The target was a YlxQ family RNA-binding protein from Bacillales, of which the sequence used may represent a single domain. The site centred on a β-strand and extended onto the neighbouring helices and loops. The binder was a nanobody (VHH) of 126 residues, numbered here sequentially along the chain rather than by an antibody scheme. All structures and outcomes came from computational prediction, and none was confirmed by experiment.

Target sequence: MKKQSNWESILGLAQRAGKIISGEELVVREIRRKKARLVLLAGDASENTKKKITDKAHYYKVPVVFVDNRASLGHAIGKEHRVTAAVLDEGFANKLIAILGQ

Starting design: QVQLQESGGGLVAAGGSLRLSCAASGNSVLPNAMGWYRQAPGKERELVASIIVIGNTNYADSVKGRFTISRDNAKNTVYLAMASLKPEDTAVYYCAAQHSIWAKKPLSPSGDNDYWGQGTQVTVSS

Computed backbone of the complex, before any changes:
Amino acid sequence: MKKQSNWESILGLAQRAGKIISGEELVVREIRRKKARLVLLAGDASENTKKKITDKAHYYKVPVVFVDNRASLGHAIGKEHRVTAAVLDEGFANKLIAILGQ
Amino acid sequence: QVQLQESGGGLVAAGGSLRLSCAASGNSVLPNAMGWYRQAPGKERELVASIIVIGNTNYADSVKGRFTISRDNAKNTVYLAMASLKPEDTAVYYCAAQHSIWAKKPLSPSGDNDYWGQGTQVTVSS
Repeated sequence: MKKQSNWESILGLAQRAGKIISGEELVVREIRRKKARLVLLAGDASENTKKKITDKAHYYKVPVVFVDNRASLGHAIGKEHRVTAAVLDEGFANKLIAILGQ
Repeated sequence: QVQLQESGGGLVAAGGSLRLSCAASGNSVLPNAMGWYRQAPGKERELVASIIVIGNTNYADSVKGRFTISRDNAKNTVYLAMASLKPEDTAVYYCAAQHSIWAKKPLSPSGDNDYWGQGTQVTVSS
């Protein structure tokens, strides 16, 4: 039985607090609007999606963390599959960065 | 914790080929950078090749054109295809991985990495 990790619990809390958006177009929009504080990206996202998201995040100096696949990311935010999501709250983002940037 | 397991080393004649594999396991967060270092007897460990999640690669000058690094993110596995092997390629090859919030950051020559494999011996006979 796989135990839920600390980052998954924090991301779930952020989703319930209305501080997560998901989907490629929405993530790009919130990066461009300087509202995204952290981007999560599934390693099995298409090459085009990975390039688009990481280039935008790089330009706007937004951190990116990779999760293994879209099922893992989706599950953490109460969805089936999601290739990308953004954290819009600095507090949640900083907590996740502290855990995941290790 | 991430655990790294190398395989594919061995003895090969000069001019030959080998393919190293390194599987990462242990959590659902992917290391953004993975790659290979090597250490020959009496020499310092050196970076051989690095690859990041988005596919960008970099290589030591001594192996460019002969070695190819690739990565399968779904299997969290990195590969080193070594061709045109020379006796000076003889070394213990170490897999390494690094977490970073900066998606384009490759492994560094310094070798200050979060995780290391135990190493696999590659011996190239003349």

In the starting model, the binder paired with the target strand through backbone hydrogen bonds, from Leu30 in CDR1 to target Phe66 and from Ile101 in CDR3 to target Val64. Binder Ser28 continued this pairing at target Asp68. Binder Val53 and Ile54 in CDR2 and Ala103 in CDR3 lay against target Phe66, while binder Lys104 formed a salt bridge with target Asp55. Each subsequent design was made from, and compared with, the best design so far, termed the parent. All replacements were in the binder.

The Val29Ile design, altered in CDR1, was predicted to bind better than the starting design. Valine had only grazed target Trp7, Val65, Phe66, Val67 and Leu100, whereas isoleucine packed against Trp7, Val67 and Leu100. The extra carbon probably filled this hydrophobic patch more completely, outweighing the loss of a hydrogen bond between binder Ser28 and target Trp7. This design became the parent.

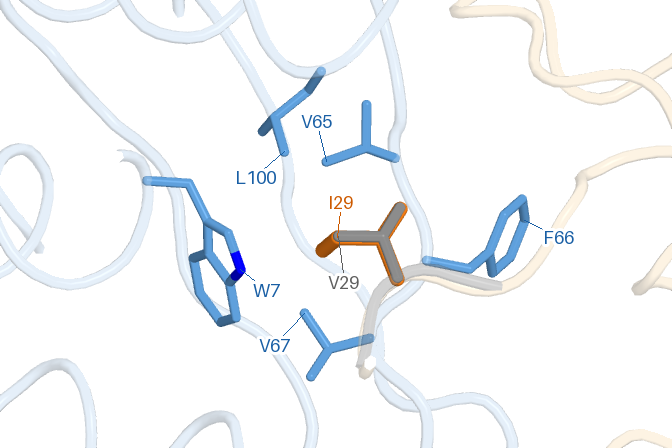
Val29Ile beside target Trp7, Val65, Phe66, Val67 and Leu100, with the old side chain in gray, the new one in orange and target residues in blue. The close-ups each come from a single predicted structure, whose polar contacts are dashed; the text counts only contacts that most of the models share.

With Ile29His/Trp102Val, the binder was predicted to bind far worse. It could no longer be placed reliably on the target. In the parent, Ile29 had rested on target Trp7, Val67 and Leu100, and Trp102 in CDR3 on target Pro63. A polar imidazole may suit the first patch poorly, and valine offers much less surface than tryptophan, but the two effects could not be separated.

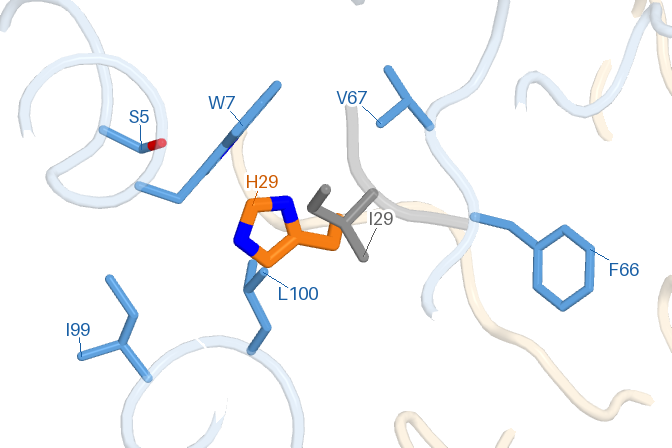
Ile29His near target Trp7, Phe66, Val67 and Leu100, with the variant superposed on the parent's pose.

Leu30Tyr, in CDR1, gave a design predicted to bind far worse. Leucine had packed against target Phe66 and Asp68 while its backbone paired with Phe66, but no dependable arrangement emerged with tyrosine. A large, rigid ring may be hard to accommodate where the backbones approach so closely.

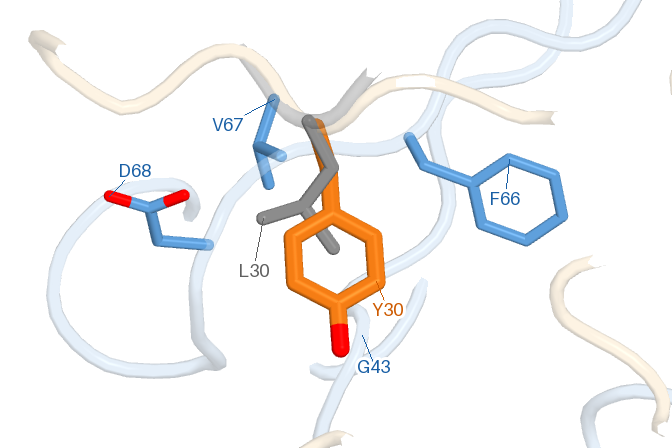
Leu30Tyr with target Gly43, Phe66, Val67 and Asp68.

The CDR3 pair Ile101Pro/Asp114Leu was predicted to bind far worse than the parent. Proline retained contact with target Pro63 and reached Val65, but lost isoleucine's packing on Ile97 and its backbone hydrogen bond with Val64. Binder Ile54, Asn73 and Ala103 also lost contacts. Proline lacks an amide hydrogen and is a plausible cause of the broken pairing. Position 114 made no persistent target contact with either residue, although an indirect contribution could not be excluded.

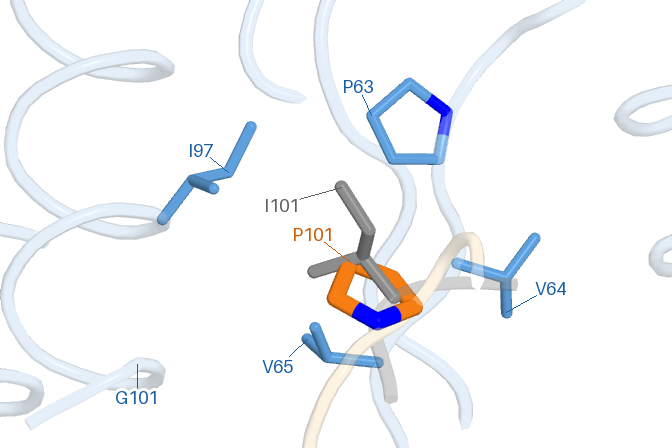
Ile101Pro with target Pro63, Val64, Val65, Ile97 and Gly101.

Lengthening a CDR1 side chain through Asn32Gln produced a design predicted to bind far worse. Neither amide touched the target consistently. Elsewhere, binder Ile101 gained packing on target Val65 and Leu100, but framework Asn73 lost its hydrogen bond to target Gly43, and binder Lys104 lost packing on target Thr54 and His58. The longer side chain may have disturbed the arrangement of the loops.

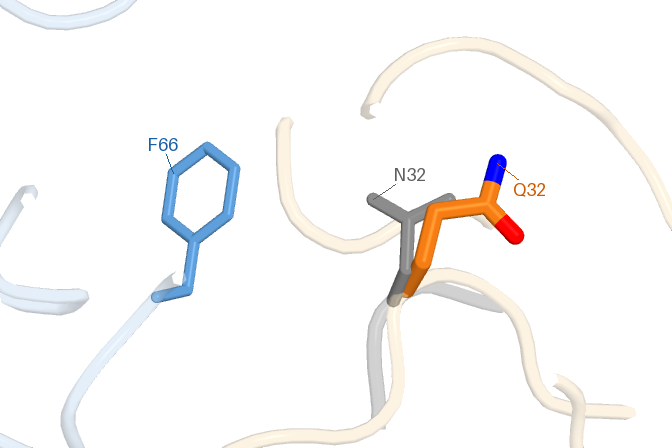
Asn32Gln beside target Phe66.

The design carrying Ser28Leu/Ser100Val, in CDR1 and CDR3, was predicted to bind worse. Leu28 kept the backbone bond with target Asp68 and added packing on Trp7 and Asp68. Binder Val100 reached target Leu100, whereas serine had only brushed Val64. However, binder Ile54 and Lys104 both lost contact with target Thr54, and Lys104 also left His58. Local gains thus appeared to cost packing along the helix, with neither replacement identifiable as the cause.

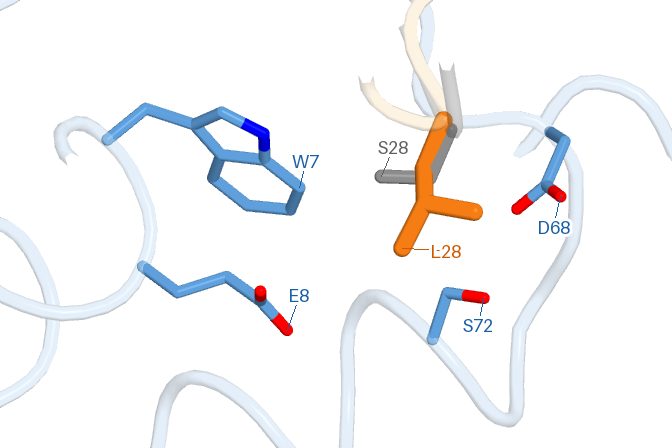
Ser28Leu with target Trp7, Glu8, Asp68 and Ser72.

After Ile54Pro in CDR2, the nanobody was predicted to bind far worse. Isoleucine had lain against target Thr54 and Phe66, and the proline design had no well-defined position on the target. The ring may have forced the loop into an unsuitable backbone shape.

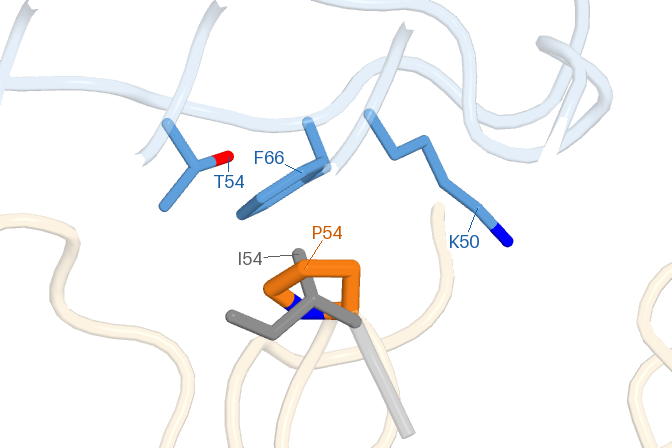
Ile54Pro near target Lys50, Thr54 and Phe66, with the variant overlaid on the parent's pose.

Asp114Asn, in CDR3, yielded a design predicted to bind better. Neither residue made lasting contact with the target, and binder Asn73 and Lys104 actually lost packing on target Gly43 and Thr54, respectively. The contacts therefore did not explain the gain. Removing the charge while keeping the side chain's shape may have influenced CDR3 indirectly. The new parent carried Val29Ile/Asp114Asn.

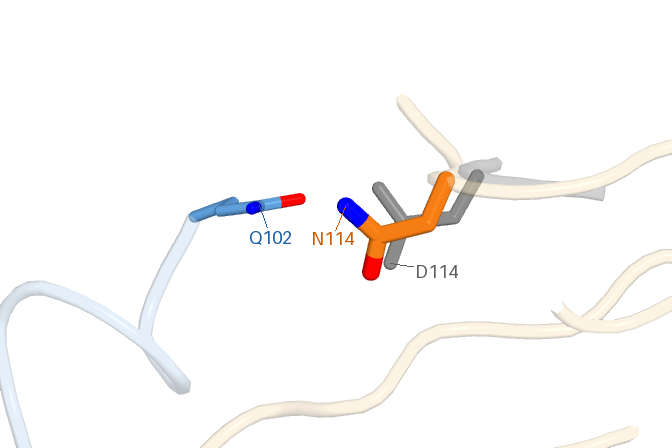
Asp114Asn shown with target Gln102.

The Trp102Phe design was predicted to bind worse than this parent. The CDR3 tryptophan had covered target Lys61, Val62 and Pro63, while phenylalanine held no stable contact. Aromatic character alone seemed insufficient, with the broader indole probably needed to reach this loop.

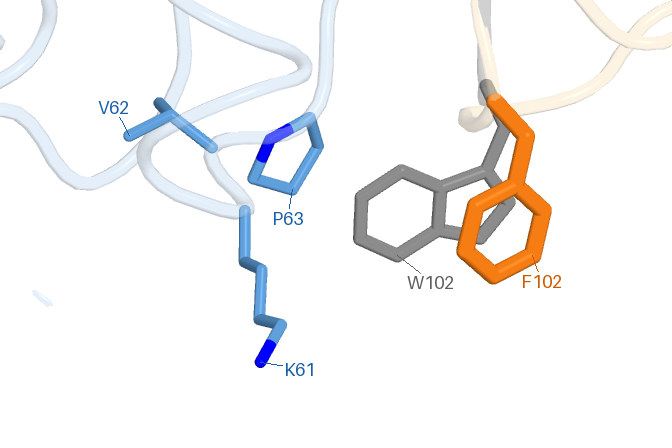
Trp102Phe with target Lys61, Val62 and Pro63.

Ser100Trp, also in CDR3, left the binder predicted to bind worse. Where serine had scarcely met target Val64, tryptophan packed on target Leu100. Binder Asn27 gained a hydrogen bond to target Trp7, and binder Asn73 regained packing on target Gly43. However, binder Ile101 lost its backbone bond with target Val64, and binder Trp102 exchanged target Lys61 and Pro63 for Thr54. The added bulk apparently displaced the adjoining part of CDR3.

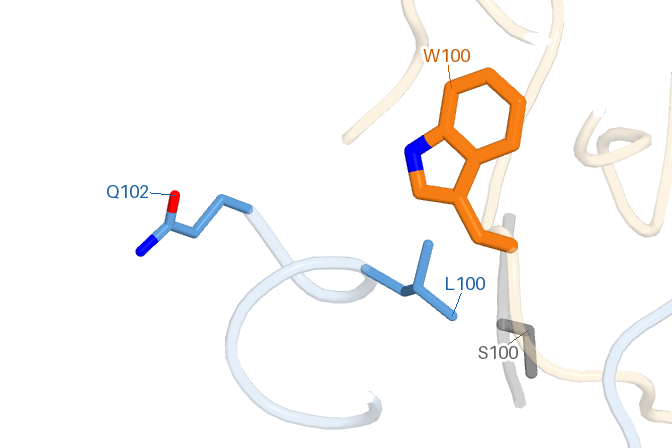
Ser100Trp with target Leu100 and Gln102.

With Leu30Ile, the design was predicted to bind about as well as the parent. Isoleucine preserved the backbone bond with target Phe66 and the packing on Phe66 and Asp68, and binder Asn73 gained contact with target Gly43. This CDR1 position seemed to accept either aliphatic isomer, and the parent kept leucine.

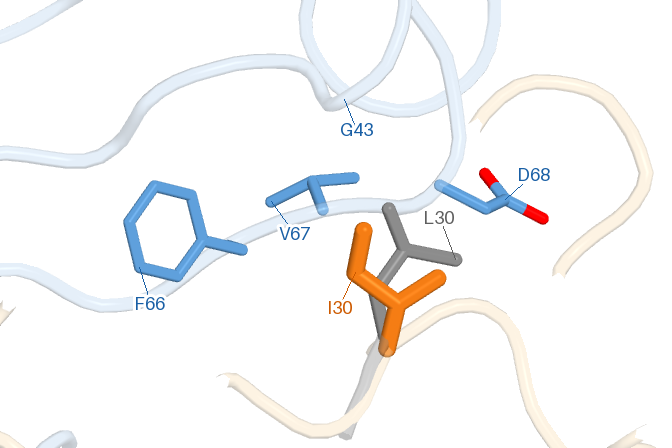
Leu30Ile with target Gly43, Phe66, Val67 and Asp68.

The Asn114Gly design was predicted to bind far worse. Its placement on the target became uncertain, even though asparagine had made no sustained contact there. Glycine may have made CDR3 too flexible, an effect that the interface contacts could not establish.

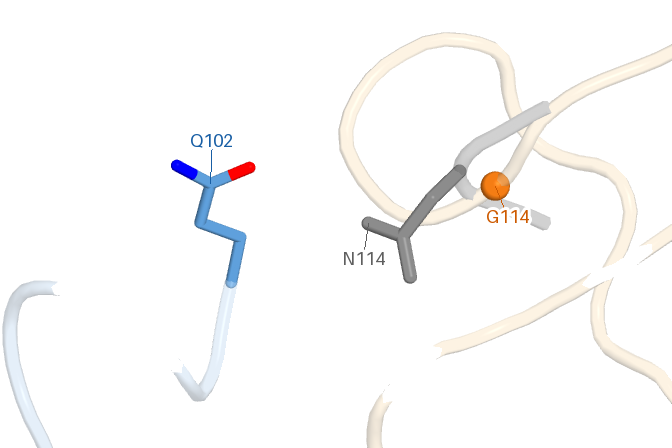
Asn114Gly and target Gln102, with the variant superposed on the parent's pose.

Ile54Glu/Pro106Leu, spanning CDR2 and CDR3, gave a design predicted to bind better. Isoleucine had packed on target Lys50 and Thr54. Glutamate gave up Lys50 but kept the packing on Thr54 and added a hydrogen bond to it, despite lying near the like charge of target Asp55. Position 106 had no regular target contact before or after, while binder Asn73, Ile101 and Lys104 gained packing on target Gly43, Gly101 and Thr54, respectively. Either the new hydrogen bond or a less constrained CDR3 could have contributed. Both replacements joined Ile29 and Asn114 in the parent.

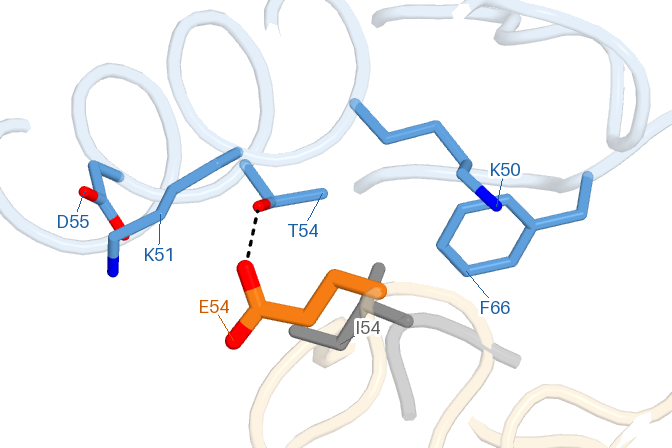
Ile54Glu with target Lys50, Lys51, Thr54, Asp55 and Phe66.

Combining Trp102Phe/Lys104Tyr in CDR3 produced a design predicted to bind far worse. No trustworthy complex was obtained. In the parent, Trp102 had rested on target Pro63, and Lys104 had lain along target Thr54, Asp55 and His58, forming a salt bridge with Asp55. Phenylalanine alone had been unfavourable in an earlier parent, and removing the complementary positive charge may have compounded that effect.

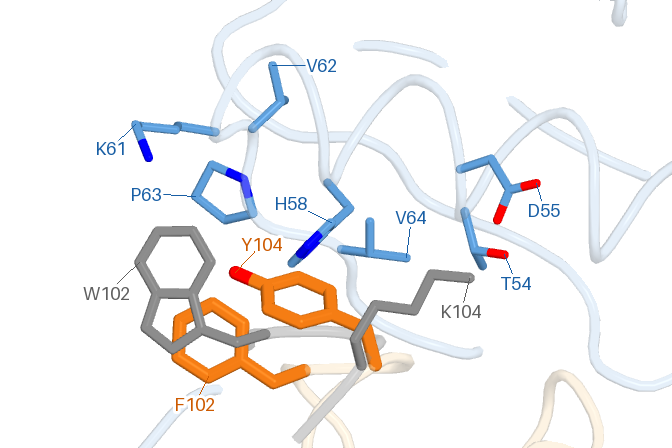
Trp102Phe/Lys104Tyr near target Thr54, Asp55, His58, Lys61 and Pro63, with the variant overlaid on the parent's pose.

With His99Val/Ile101Pro in CDR3, the binder was predicted to bind far worse. The parent's His99 had formed a backbone bond with target Gln102, and its Ile101 had paired with target Val64 while packing on Pro63, Ile97 and Gly101. The altered binder's position could not be determined with confidence. Proline was again a likely obstacle to strand pairing, although it was never examined alone at this position.

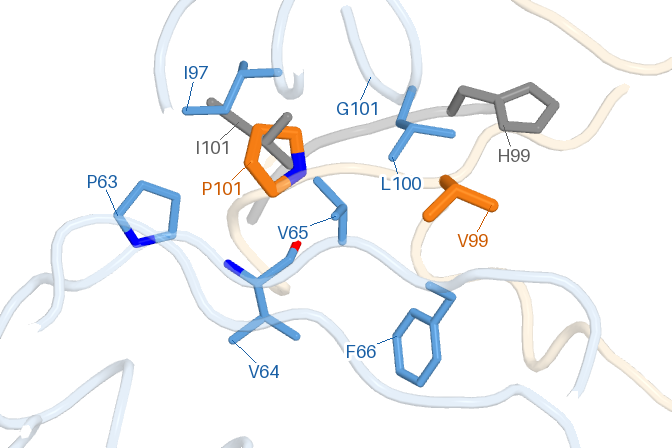
His99Val/Ile101Pro with target Pro63, Val64, Val65, Ile97 and Gly101.

The CDR1 design Ser28Asp was predicted to bind far worse than its parent. Serine had been hydrogen-bonded through its backbone to target Asp68, whereas aspartate gave no reliable binding geometry. Repulsion between closely placed carboxylates was a reasonable explanation.

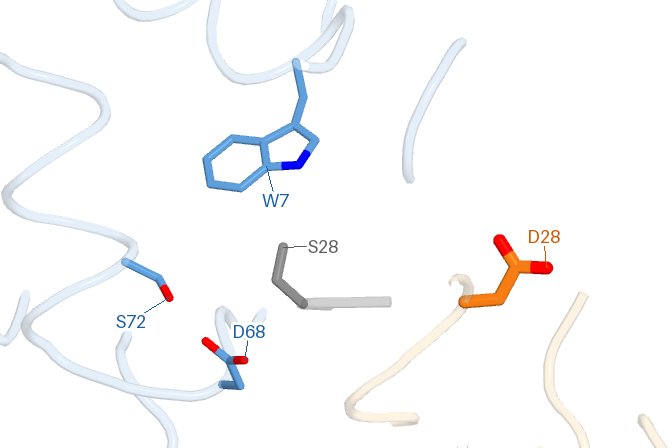
Ser28Asp near target Trp7, Asp68 and Ser72, with the variant superposed on the parent's pose.

Leu30Phe resulted in a design predicted to bind far worse. Leucine had paired with target Phe66 and packed on Phe66, Val67 and Asp68, but the phenylalanine design lacked a convincing placement. Since tyrosine had behaved similarly and isoleucine had been tolerated, the aromatic ring seemed a likelier difficulty than the tyrosine hydroxyl.

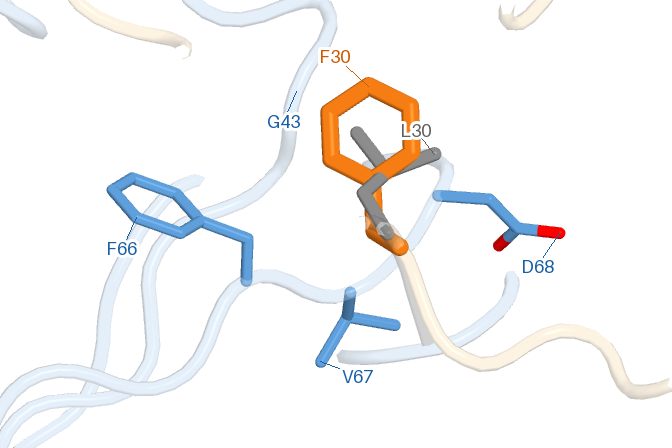
Leu30Phe near target Gly43, Phe66, Val67 and Asp68, with the variant overlaid on the parent's pose.

On introduction of Ser100Leu, the nanobody was predicted to bind far worse. Serine had only skimmed target Val64 and Gln102, yet with leucine the complex was poorly defined. Together with the valine and tryptophan designs, this suggested that larger hydrophobic residues here interfere with the seating of CDR3, although the penalty did not simply follow size.

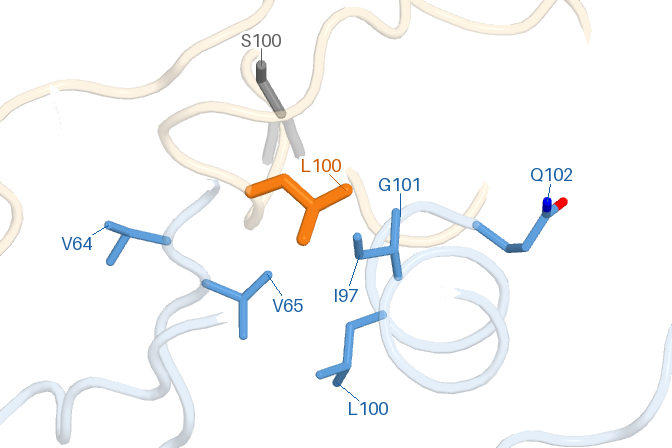
Ser100Leu with target Val64, Val65, Ile97, Leu100, Gly101 and Gln102.

Ile29Val/Glu54Ile, which restored two starting residues, gave a design predicted to bind far worse. Ile29 had packed on target Trp7, Val65, Val67 and Leu100, and Glu54 had been hydrogen-bonded to target Thr54. The binder shifted on the target, leaving neither restored residue in steady contact, and binder Lys104 lost its packing on target Thr54 and Asp55. Leu106 and Asn114 were thus apparently unable to maintain the arrangement, although the cost could not be divided between the two reversions.

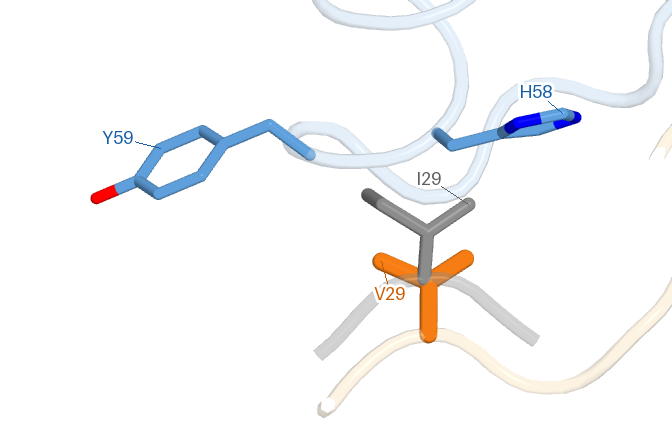
Ile29Val with target His58 and Tyr59, with the parent binder superposed on the variant's pose.

The best design overall carried Val29Ile/Ile54Glu/Pro106Leu/Asp114Asn. It was predicted to bind far better than the starting design, and its interface was modelled with confidence.

Final design: QVQLQESGGGLVAAGGSLRLSCAASGNSILPNAMGWYRQAPGKERELVASIIVEGNTNYADSVKGRFTISRDNAKNTVYLAMASLKPEDTAVYYCAAQHSIWAKKLLSPSGDNNYWGQGTQVTVSS

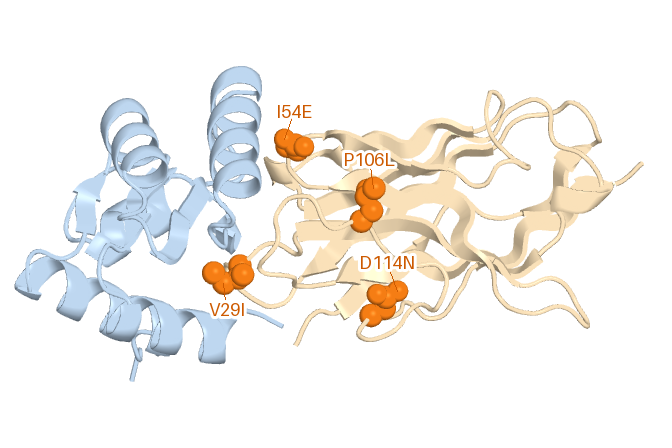
The whole final complex, with the target in pale blue, the binder in pale orange and the side chains that differ from the start as orange spheres.

Taken together, the predictions favoured a binder that paired its backbone with target Val64, Phe66 and Asp68 through positions 101, 30 and 28, and surrounded that pairing with closely fitting side chains. These were isoleucine at 29 for the hydrophobic patch around target Trp7, Val67 and Leu100, leucine or isoleucine at 30, isoleucine at 101 against target Pro63 and Ile97, and tryptophan at 102 over target Pro63. Binder Asn32, Val53 and Ala103 completed the packing around target Phe66. The adjacent target helix was met by polar residues, with binder Lys104 forming a salt bridge to Asp55 and binder Glu54 hydrogen-bonding to Thr54, although the benefit of Glu54 was seen only alongside Leu106. Serine was preferred at binder positions 28 and 100, and asparagine at 32 and at 114, the latter without any direct contact.

The predictions disfavoured aromatic rings at binder position 30, a negative charge at 28 beside target Asp68, larger hydrophobic residues at 100, a smaller ring at 102, glutamine at 32, proline at 54 and glycine at 114. Designs with histidine at 29, proline at 101 or tyrosine at 104 were also disfavoured, though each carried a second replacement. Added hydrophobic surface appeared useful only where it filled available space and left the strand pairing and helix contacts in place.